# A nanobody against BolA-like protein 1: side chains at the interface

## The target and its site

The target is BolA-like protein 1 from Clupeocephala, a large group of bony fishes; the chain used here may be one domain of the full protein. The binder is a nanobody of 112 residues, a single antibody domain that reaches its target mainly through three loops, CDR1, CDR2 and CDR3. Both chains are numbered sequentially from the first residue shown, so the nanobody numbers do not follow an antibody scheme.

Target sequence: MLCCVRPVSSGLAFIRPLTSFRRHMEVDSRRPVEDAIRIKLTQALKPERLEVHNESHMHAVPPGSESHFRVLVVSSQFEGLPLIKCHRLVNEALKEELSSCVHALAIQAGRE

Starting nanobody: EVQLVESGGGLVQAGGSLRLSCVASGITISDKIMAWYRQPPGNERDWVATIYKDTTEDADSVKGRFTVSRDNAKNTLYLQMNSLEPEDTATYYCWDYKNQIWGQGTLVTVSS

The predicted pose of the binder on its target:
């Protein structure tokens, strides 16, 4: 859980426990970085389609980690932009997460 | 030092309304991801709603009934709860994403 938990002003590391398994289609209170990515991209890009996928399990990280993500963002704000600028808009919206807990982000961004 | 203090919980009859408050100190909440969670008796803590700037997201179980908002001048987060059902009985917690800090919780009991 290293990425989801950072030392704060007190110097303590806080590890969020996983207490139970649930069906994946219900509310999940144990995914704070995923939820932050979703709301930040929604706020910044007003997407008509947004998918946020935690891919951390494909890497050598602890279970429940939130360090590797793939996002698909379809937004009218990408109209007329080259791909590199679309990626820049996504990176800017998520700069806090990319500078701290998200180690890798794969982006699919476009008008369609 | 960041502190979150919830208030406004109590006993209410089904169909009623209640507004919870979360006063923050040590941080300014206006540009932060803030959330409400709840823990029903004997159950896990569940996500309720999140706010970031002017964007909000709600759990499907409360959509259309609960509204998260904030008053930046009072540095206070609110949860307006309408059409309350006994299933909404829980301890409600305010949460700060950046510092991963919880409030102490406020108990809401909805009687039939």
């Amino acid at each position: 859980m290293l990425c989801c938990v950072r030392p704060v002003s007190s110097g303590l590391a806080f590890i969020r426990p996983l207490t139970s398994f649930r069906r994946h289609m219900e509310v999940d209170s144990r995914r704070p970085v995923e939820d932050a990515i979703r709301i930040k991209l929604t706020q910044a890009l007003k997407p008509e389609r947004l998918e946020v996928h935690n891919e951390s399990h494909m890497h050598a990280v602890p279970p429940g980690s939130e360090s590797h993500f793939r996002v698909l963002v379809v937004s009218s704000q990408f109209e007329g932009l080259p791909l590199i600028k679309c990626h820049r808009l996504v990176n800017e919206a998520l700069k806090e997460e990319l500078s701290s807990c998200v180690h890798a982000l794969a982006i699919q961004a476009g008008r369609e | 030092e960041v502190q979150l203090v919830e208030s406004g919980g109590g006993l209410v009859q089904a169909g009623g309304s209640l507004r919870l408050s979360c006063v923050a100190s040590g941080i300014t909440i206006s540009d932060k991801i803030m959330a409400w969670y709840r823990q029903p008796p004997g159950n896990e803590r569940d996500w309720v709603a999140t706010i970031y700037k002017d964007t909000t997201e709600d759990a499907d179980s409360v959509k259309g009934r609960f509204t998260v908002s904030r008053d930046n001048a009072k540095n206070t987060l609110y949860l307006q709860m309408n059409s309350l059902e006994p299933e909404d009985t829980a301890t409600y917690y305010c949460w700060d994403y950046k510092n991963q800090i919880w409030g102490q919780g406020t108990l809401v009991t909805v009687s039939s």

All structures and outcomes below come from computer prediction; no assay has measured any of them.

The site is largely helical. Target residues P32, A36 and I39 offer nonpolar surface, K40, T42 and Q43 add polar groups beside it, and E96 and E97 supply negative charge. In the starting model, binder I33 in CDR1 sits against A36, I39 and K40. The CDR2 residues T50, Y52, K53, T55 and E57 gather around I39 and Q43, while W95, Y97 and K98 of CDR3 cover P32 and the two glutamates. Each step below is compared with the parent, the best design so far.

## CDR3 and CDR2 across the helices

Y to R at position 97 was evaluated for its effect on binding to the target, and the predicted call is strongly unfavorable. In the parent, Y97 of CDR3 lies against target P32, A36 and E97 and hydrogen-bonds to E97. With R97 the model settles on no reliable placement. Arginine could in principle pair with the nearby acids, but that charge probably does not replace an aromatic side chain that also covers nonpolar surface. The starting design remains the parent.

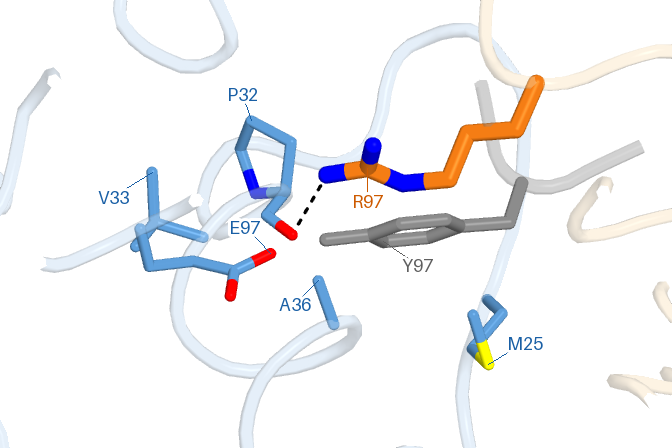
Close-up of Y to R at position 97, with the old side chain gray, the new one orange and target residues M25, P32, V33, A36 and E97 blue. In every panel, a dashed line is a polar contact in that particular model; the text follows the consensus of the predictions, so the two can differ.

The model says Y to V at position 52 greatly weakens the interface with the target. Y52, in CDR2, rests on target I39, K40 and Q43, and V52 has no dependable position there. Valine is nonpolar but much smaller and lacks a ring, so it likely covers too little of this patch. The parent is unchanged.

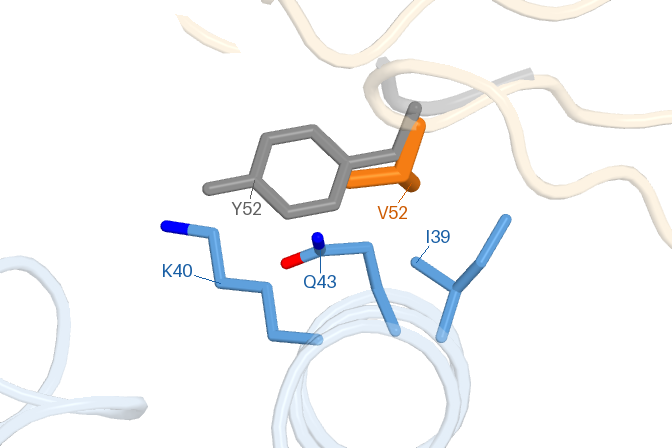
Close-up of Y to V at position 52, the variant laid onto the earlier design's pose, with target residues I39, K40 and Q43.

Here N to H at position 99 is examined. Predicted binding to the target is essentially unaffected by it. Neither N99 nor H99, in CDR3, makes a steady contact with the target, which plausibly explains the small effect. The pose does shift, and binder W102 gains a contact with target V27, without a clear benefit. The change is not carried forward.

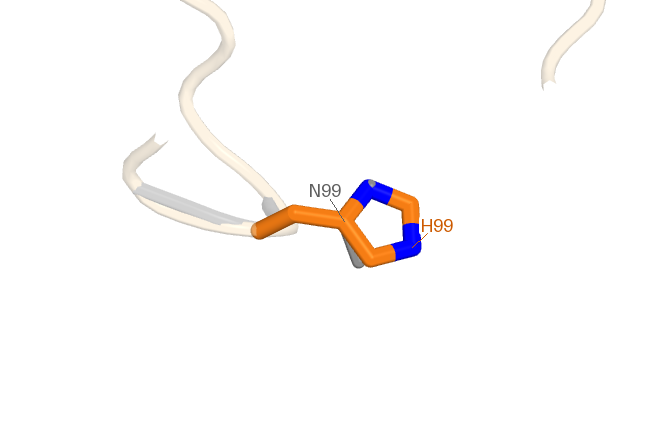
Close-up of N to H at position 99, the old binder laid onto the new pose, with no target residue close enough to be drawn.

Grafting Y to Q at position 52 onto the parent is predicted to loosen its grip on the target severely. The tyrosine's contacts with I39, K40 and Q43 give way to an uncertain pose. Glutamine can hydrogen-bond, but it has no aromatic face to set against I39, a likely reason for the loss. The parent stays as it was.

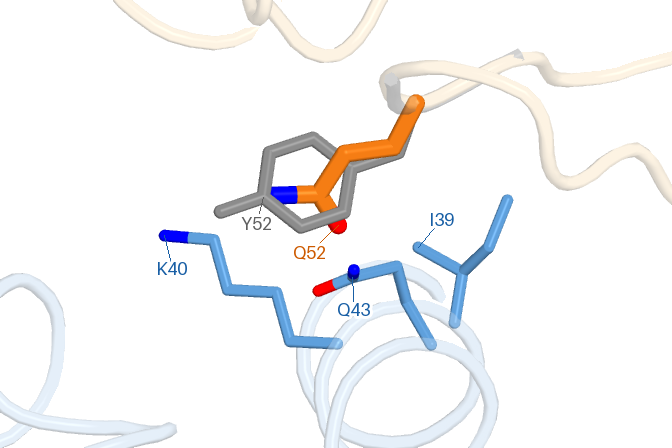
Close-up of Y to Q at position 52, the variant laid onto the earlier design's pose, with target residues I39, K40 and Q43.

Computed for Y to S at position 52: much weaker binding to the target. Serine keeps a hydroxyl group but drops the ring, and the model cannot place it convincingly beside I39, K40 and Q43. The hydroxyl alone therefore seems insufficient at this spot. The parent is again retained.

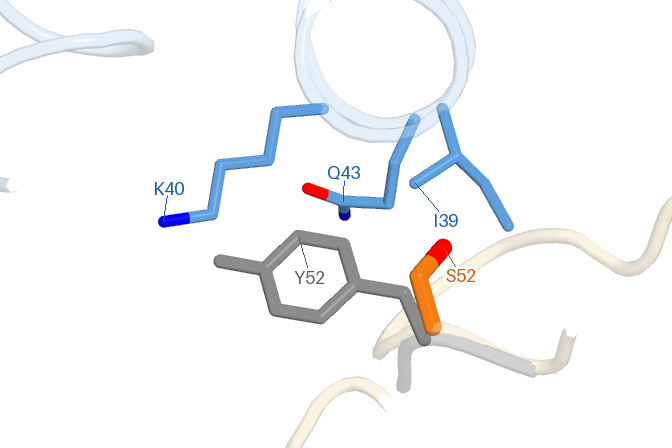
Close-up of Y to S at position 52, the variant laid onto the earlier design's pose, with target residues I39, K40 and Q43.

## CDR1 and the neighboring CDR2 residues

Carrying I to E at position 33, the binder is expected to attach to the target far less firmly. I33 of CDR1 touches target A36, I39 and K40; E33 yields no trustworthy pose. Glutamate brings a negative charge to a mostly nonpolar contact, and the nearby lysine apparently does not compensate. The parent keeps I33.

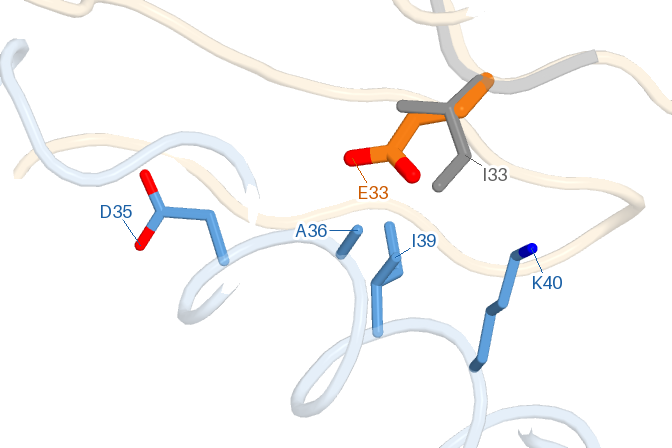
Close-up of I to E at position 33, the variant laid onto the earlier design's pose, with target residues D35, A36, I39 and K40.

Y to F at position 52 was evaluated for its effect on binding to the target, and the predicted call is neutral. F52 keeps the contacts of Y52 with I39, K40 and Q43, although the overall pose shifts. The two side chains share an aromatic ring and differ only by a hydroxyl, so the ring appears to be the part that matters. The parent nevertheless keeps Y52.

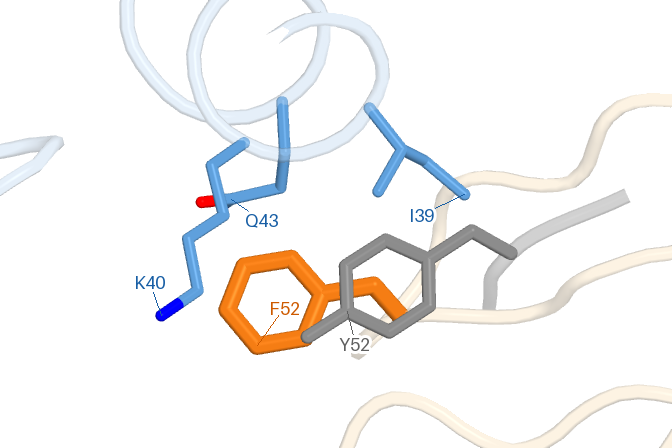
Close-up of Y to F at position 52, with target residues I39, K40 and Q43.

The model says S to K at position 30 leaves the interface with the target about as strong as before. This CDR1 residue has no steady target contact as serine and gains none as lysine, which fits the flat result. Elsewhere, binder Y97 picks up a contact with target L2, but this brings no evident gain. S30 stays in the parent.

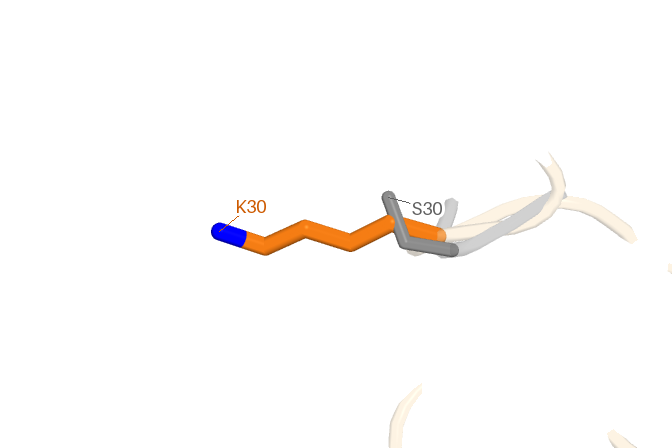
Close-up of S to K at position 30, with no target residue close enough to be drawn.

Here I to L at position 51 is examined. Predicted binding to the target is more or less unaffected by it. I51 belongs to CDR2 and only grazes target I39; L51 does the same in a slightly moved pose. Both side chains are nonpolar and alike in size, so little probably changes at this marginal contact. The parent keeps I51.

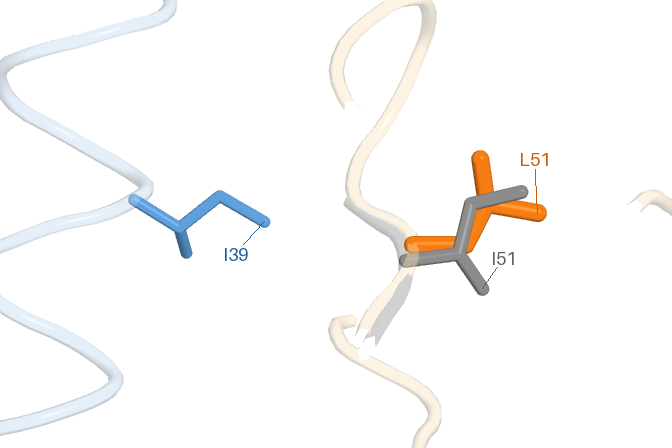
Close-up of I to L at position 51, with target residue I39.

Grafting Y to E at position 52 onto the parent is predicted to loosen its grip on the target badly. E52 finds no well-defined place where Y52 met I39, K40 and Q43. A negative charge near K40 might look attractive, yet it seems unable to make up for the missing ring over I39. The parent is kept.

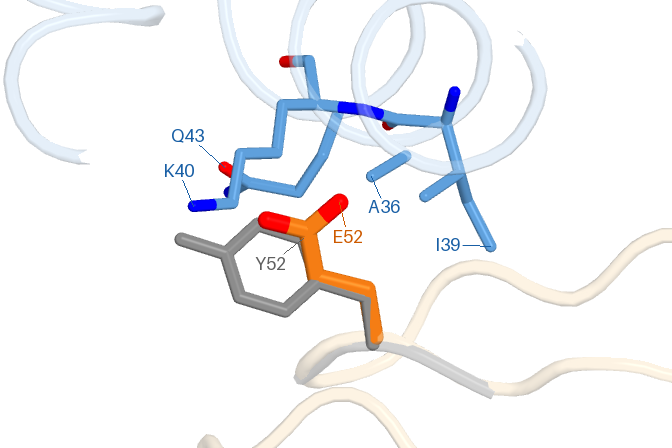
Close-up of Y to E at position 52, the variant laid onto the earlier design's pose, with target residues A36, I39, K40 and Q43.

## CDR3 and CDR1 around A36

Computed for W to M at position 95: nearly unaltered binding to the target. W95 of CDR3 sits on target P32, and M95 loses that contact as the pose shifts. Binder Y97 also rearranges, giving up A36 and its hydrogen bond to E97 while contacting and hydrogen-bonding to D35. The new contacts may offset the lost ones, though the model does not establish this. W95 remains in the parent.

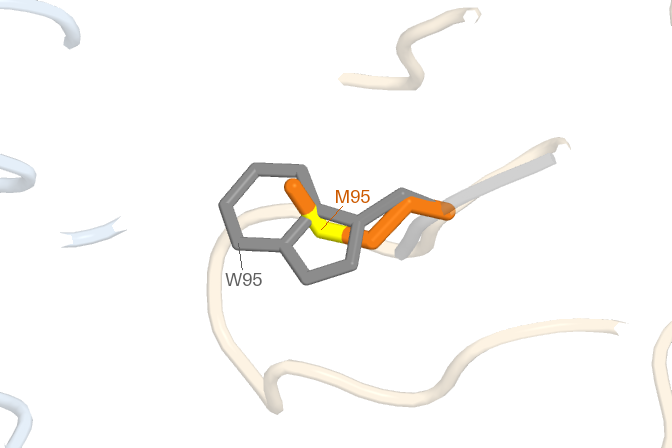
Close-up of W to M at position 95, the old binder laid onto the new pose, with no target residue close enough to be drawn.

Carrying I to L at position 33, the binder is expected to attach to the target more firmly, by a clear margin. L33 still meets A36 and I39 but no longer K40, and the pose shifts. Leucine preserves the nonpolar character of the contact with a differently branched side chain, which may fit better; the contacts alone do not explain the gain. This design becomes the new parent.

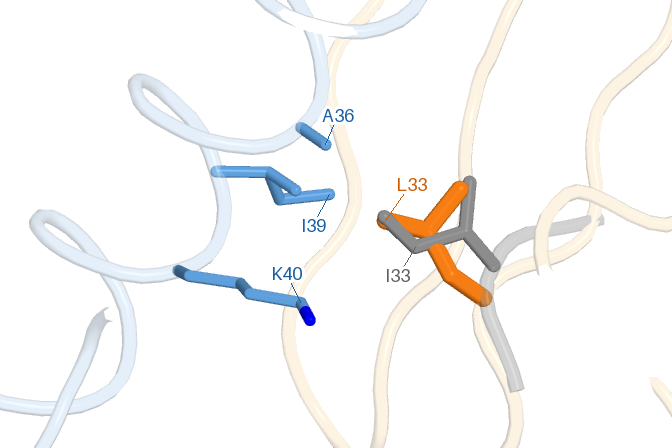
Close-up of I to L at position 33, with target residues A36, I39 and K40.

L to P at position 33 was evaluated for its effect on binding to the target, and the predicted call is strongly unfavorable. The leucine's contacts with A36 and I39 are replaced by a pose the model cannot support. Proline is nonpolar too, but its rigid ring restricts the backbone, which may disturb CDR1. The parent retains L33.

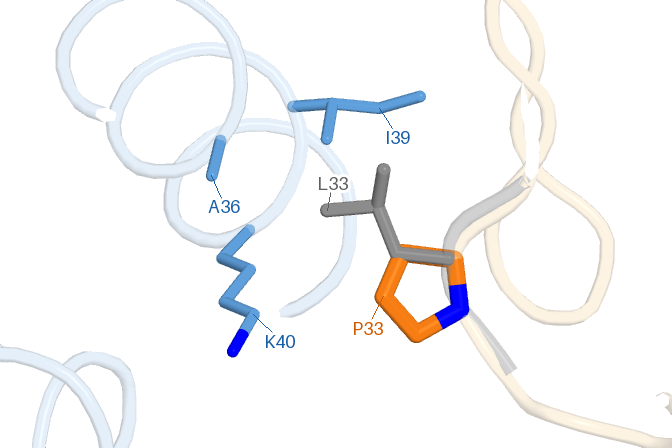
Close-up of L to P at position 33, the variant laid onto the earlier design's pose, with target residues A36, I39 and K40.

The model says Y to M at position 97 greatly weakens the interface with the target. In the current parent, Y97 lies on A36 and hydrogen-bonds to E97; M97 has no assured placement. Methionine is nonpolar but has neither the ring nor the hydroxyl of tyrosine, and either absence could contribute. Y97 is kept.

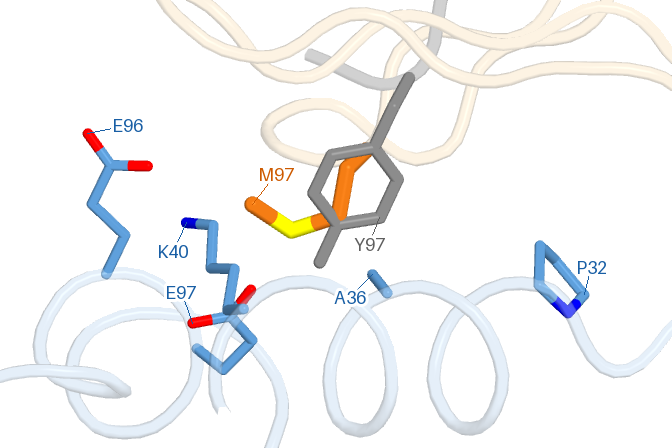
Close-up of Y to M at position 97, with target residues P32, A36, K40, E96 and E97.

## The CDR2 surface

Here E to F at position 57 is examined. Predicted binding to the target is greatly enhanced by it. In the parent, E57 contacts target R38 and I39, with a salt bridge to R38 and a hydrogen bond to T42. F57 gives up those polar links and instead lies against M25, I39 and T42 in a different pose. A large aromatic side chain probably suits the nonpolar M25 and I39 better than a charged one. This design becomes the parent.

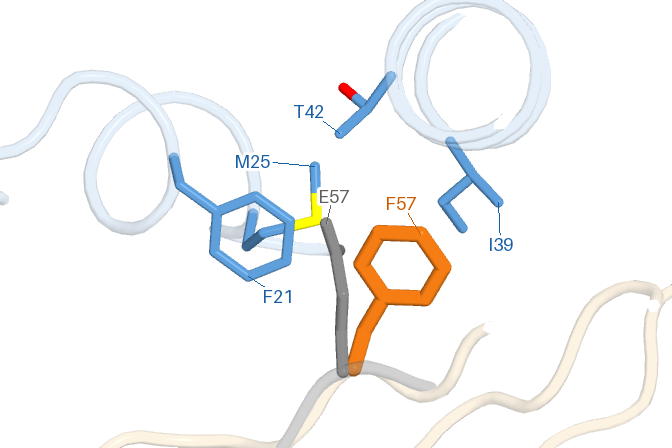
Close-up of E to F at position 57, the old binder laid onto the new pose, with target residues F21, M25, I39 and T42.

Grafting Y to N at position 52 onto this parent is predicted to loosen its grip on the target severely. Y52 still covers I39, K40 and Q43 here, and N52 gives no credible pose. Asparagine is small and polar, so it likely leaves I39 poorly covered. The parent does not change.

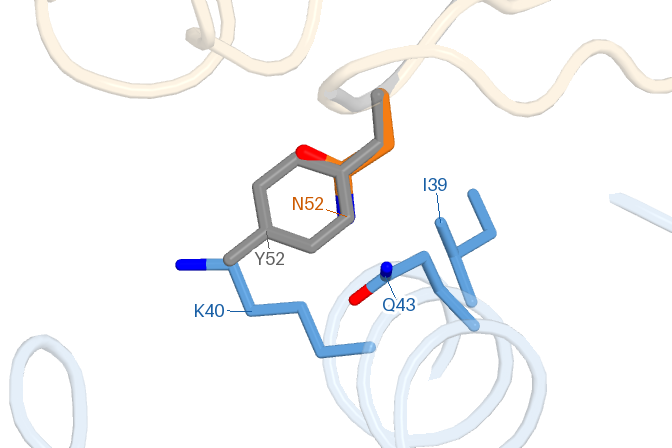
Close-up of Y to N at position 52, the variant laid onto the earlier design's pose, with target residues I39, K40 and Q43.

The best design overall carries two changes from the start, I to L at position 33 and E to F at position 57. It is predicted to bind far better than the starting nanobody, with a confident interface.

Best design: EVQLVESGGGLVQAGGSLRLSCVASGITISDKLMAWYRQPPGNERDWVATIYKDTTFDADSVKGRFTVSRDNAKNTLYLQMNSLEPEDTATYYCWDYKNQIWGQGTLVTVSS

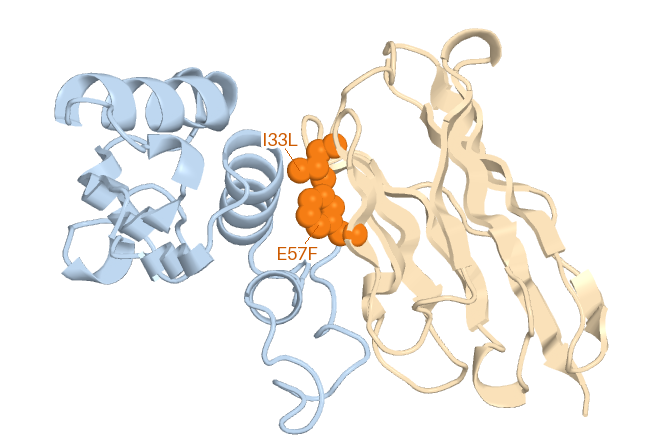
The whole final complex, with the target pale blue, the binder pale orange and the side chains that differ from the start shown as orange spheres.

## What this site wants from a binder

The predictions favor a binder that covers the nonpolar helix surface around I39 and A36 and keeps suitable polar contacts at its edges. Position 52 needs an aromatic ring: tyrosine and phenylalanine perform alike, whereas valine, glutamine, serine, glutamate and asparagine all fare far worse. Neither polarity nor small nonpolar bulk substitutes for the ring.

Position 33 favors leucine over isoleucine against A36 and I39. Glutamate and proline are best avoided there, so being nonpolar is not enough by itself. At position 57, phenylalanine is strongly preferred to glutamate, despite the loss of a salt bridge; other aromatic or nonpolar residues remain untested.

Position 97 favors tyrosine, which reaches P32, A36 and E97 in the final model. Arginine and methionine both fail there, but without a phenylalanine variant the roles of ring and hydroxyl cannot be separated. Nearby, K98 forms a salt bridge with E96, a sensible charge match that no step tests.

Other positions look more forgiving. Methionine replaces W95 at little predicted cost, and single changes at positions 30, 51 and 99 have little effect. Those four were tried only in the starting design, so their tolerance may not carry over to the final one.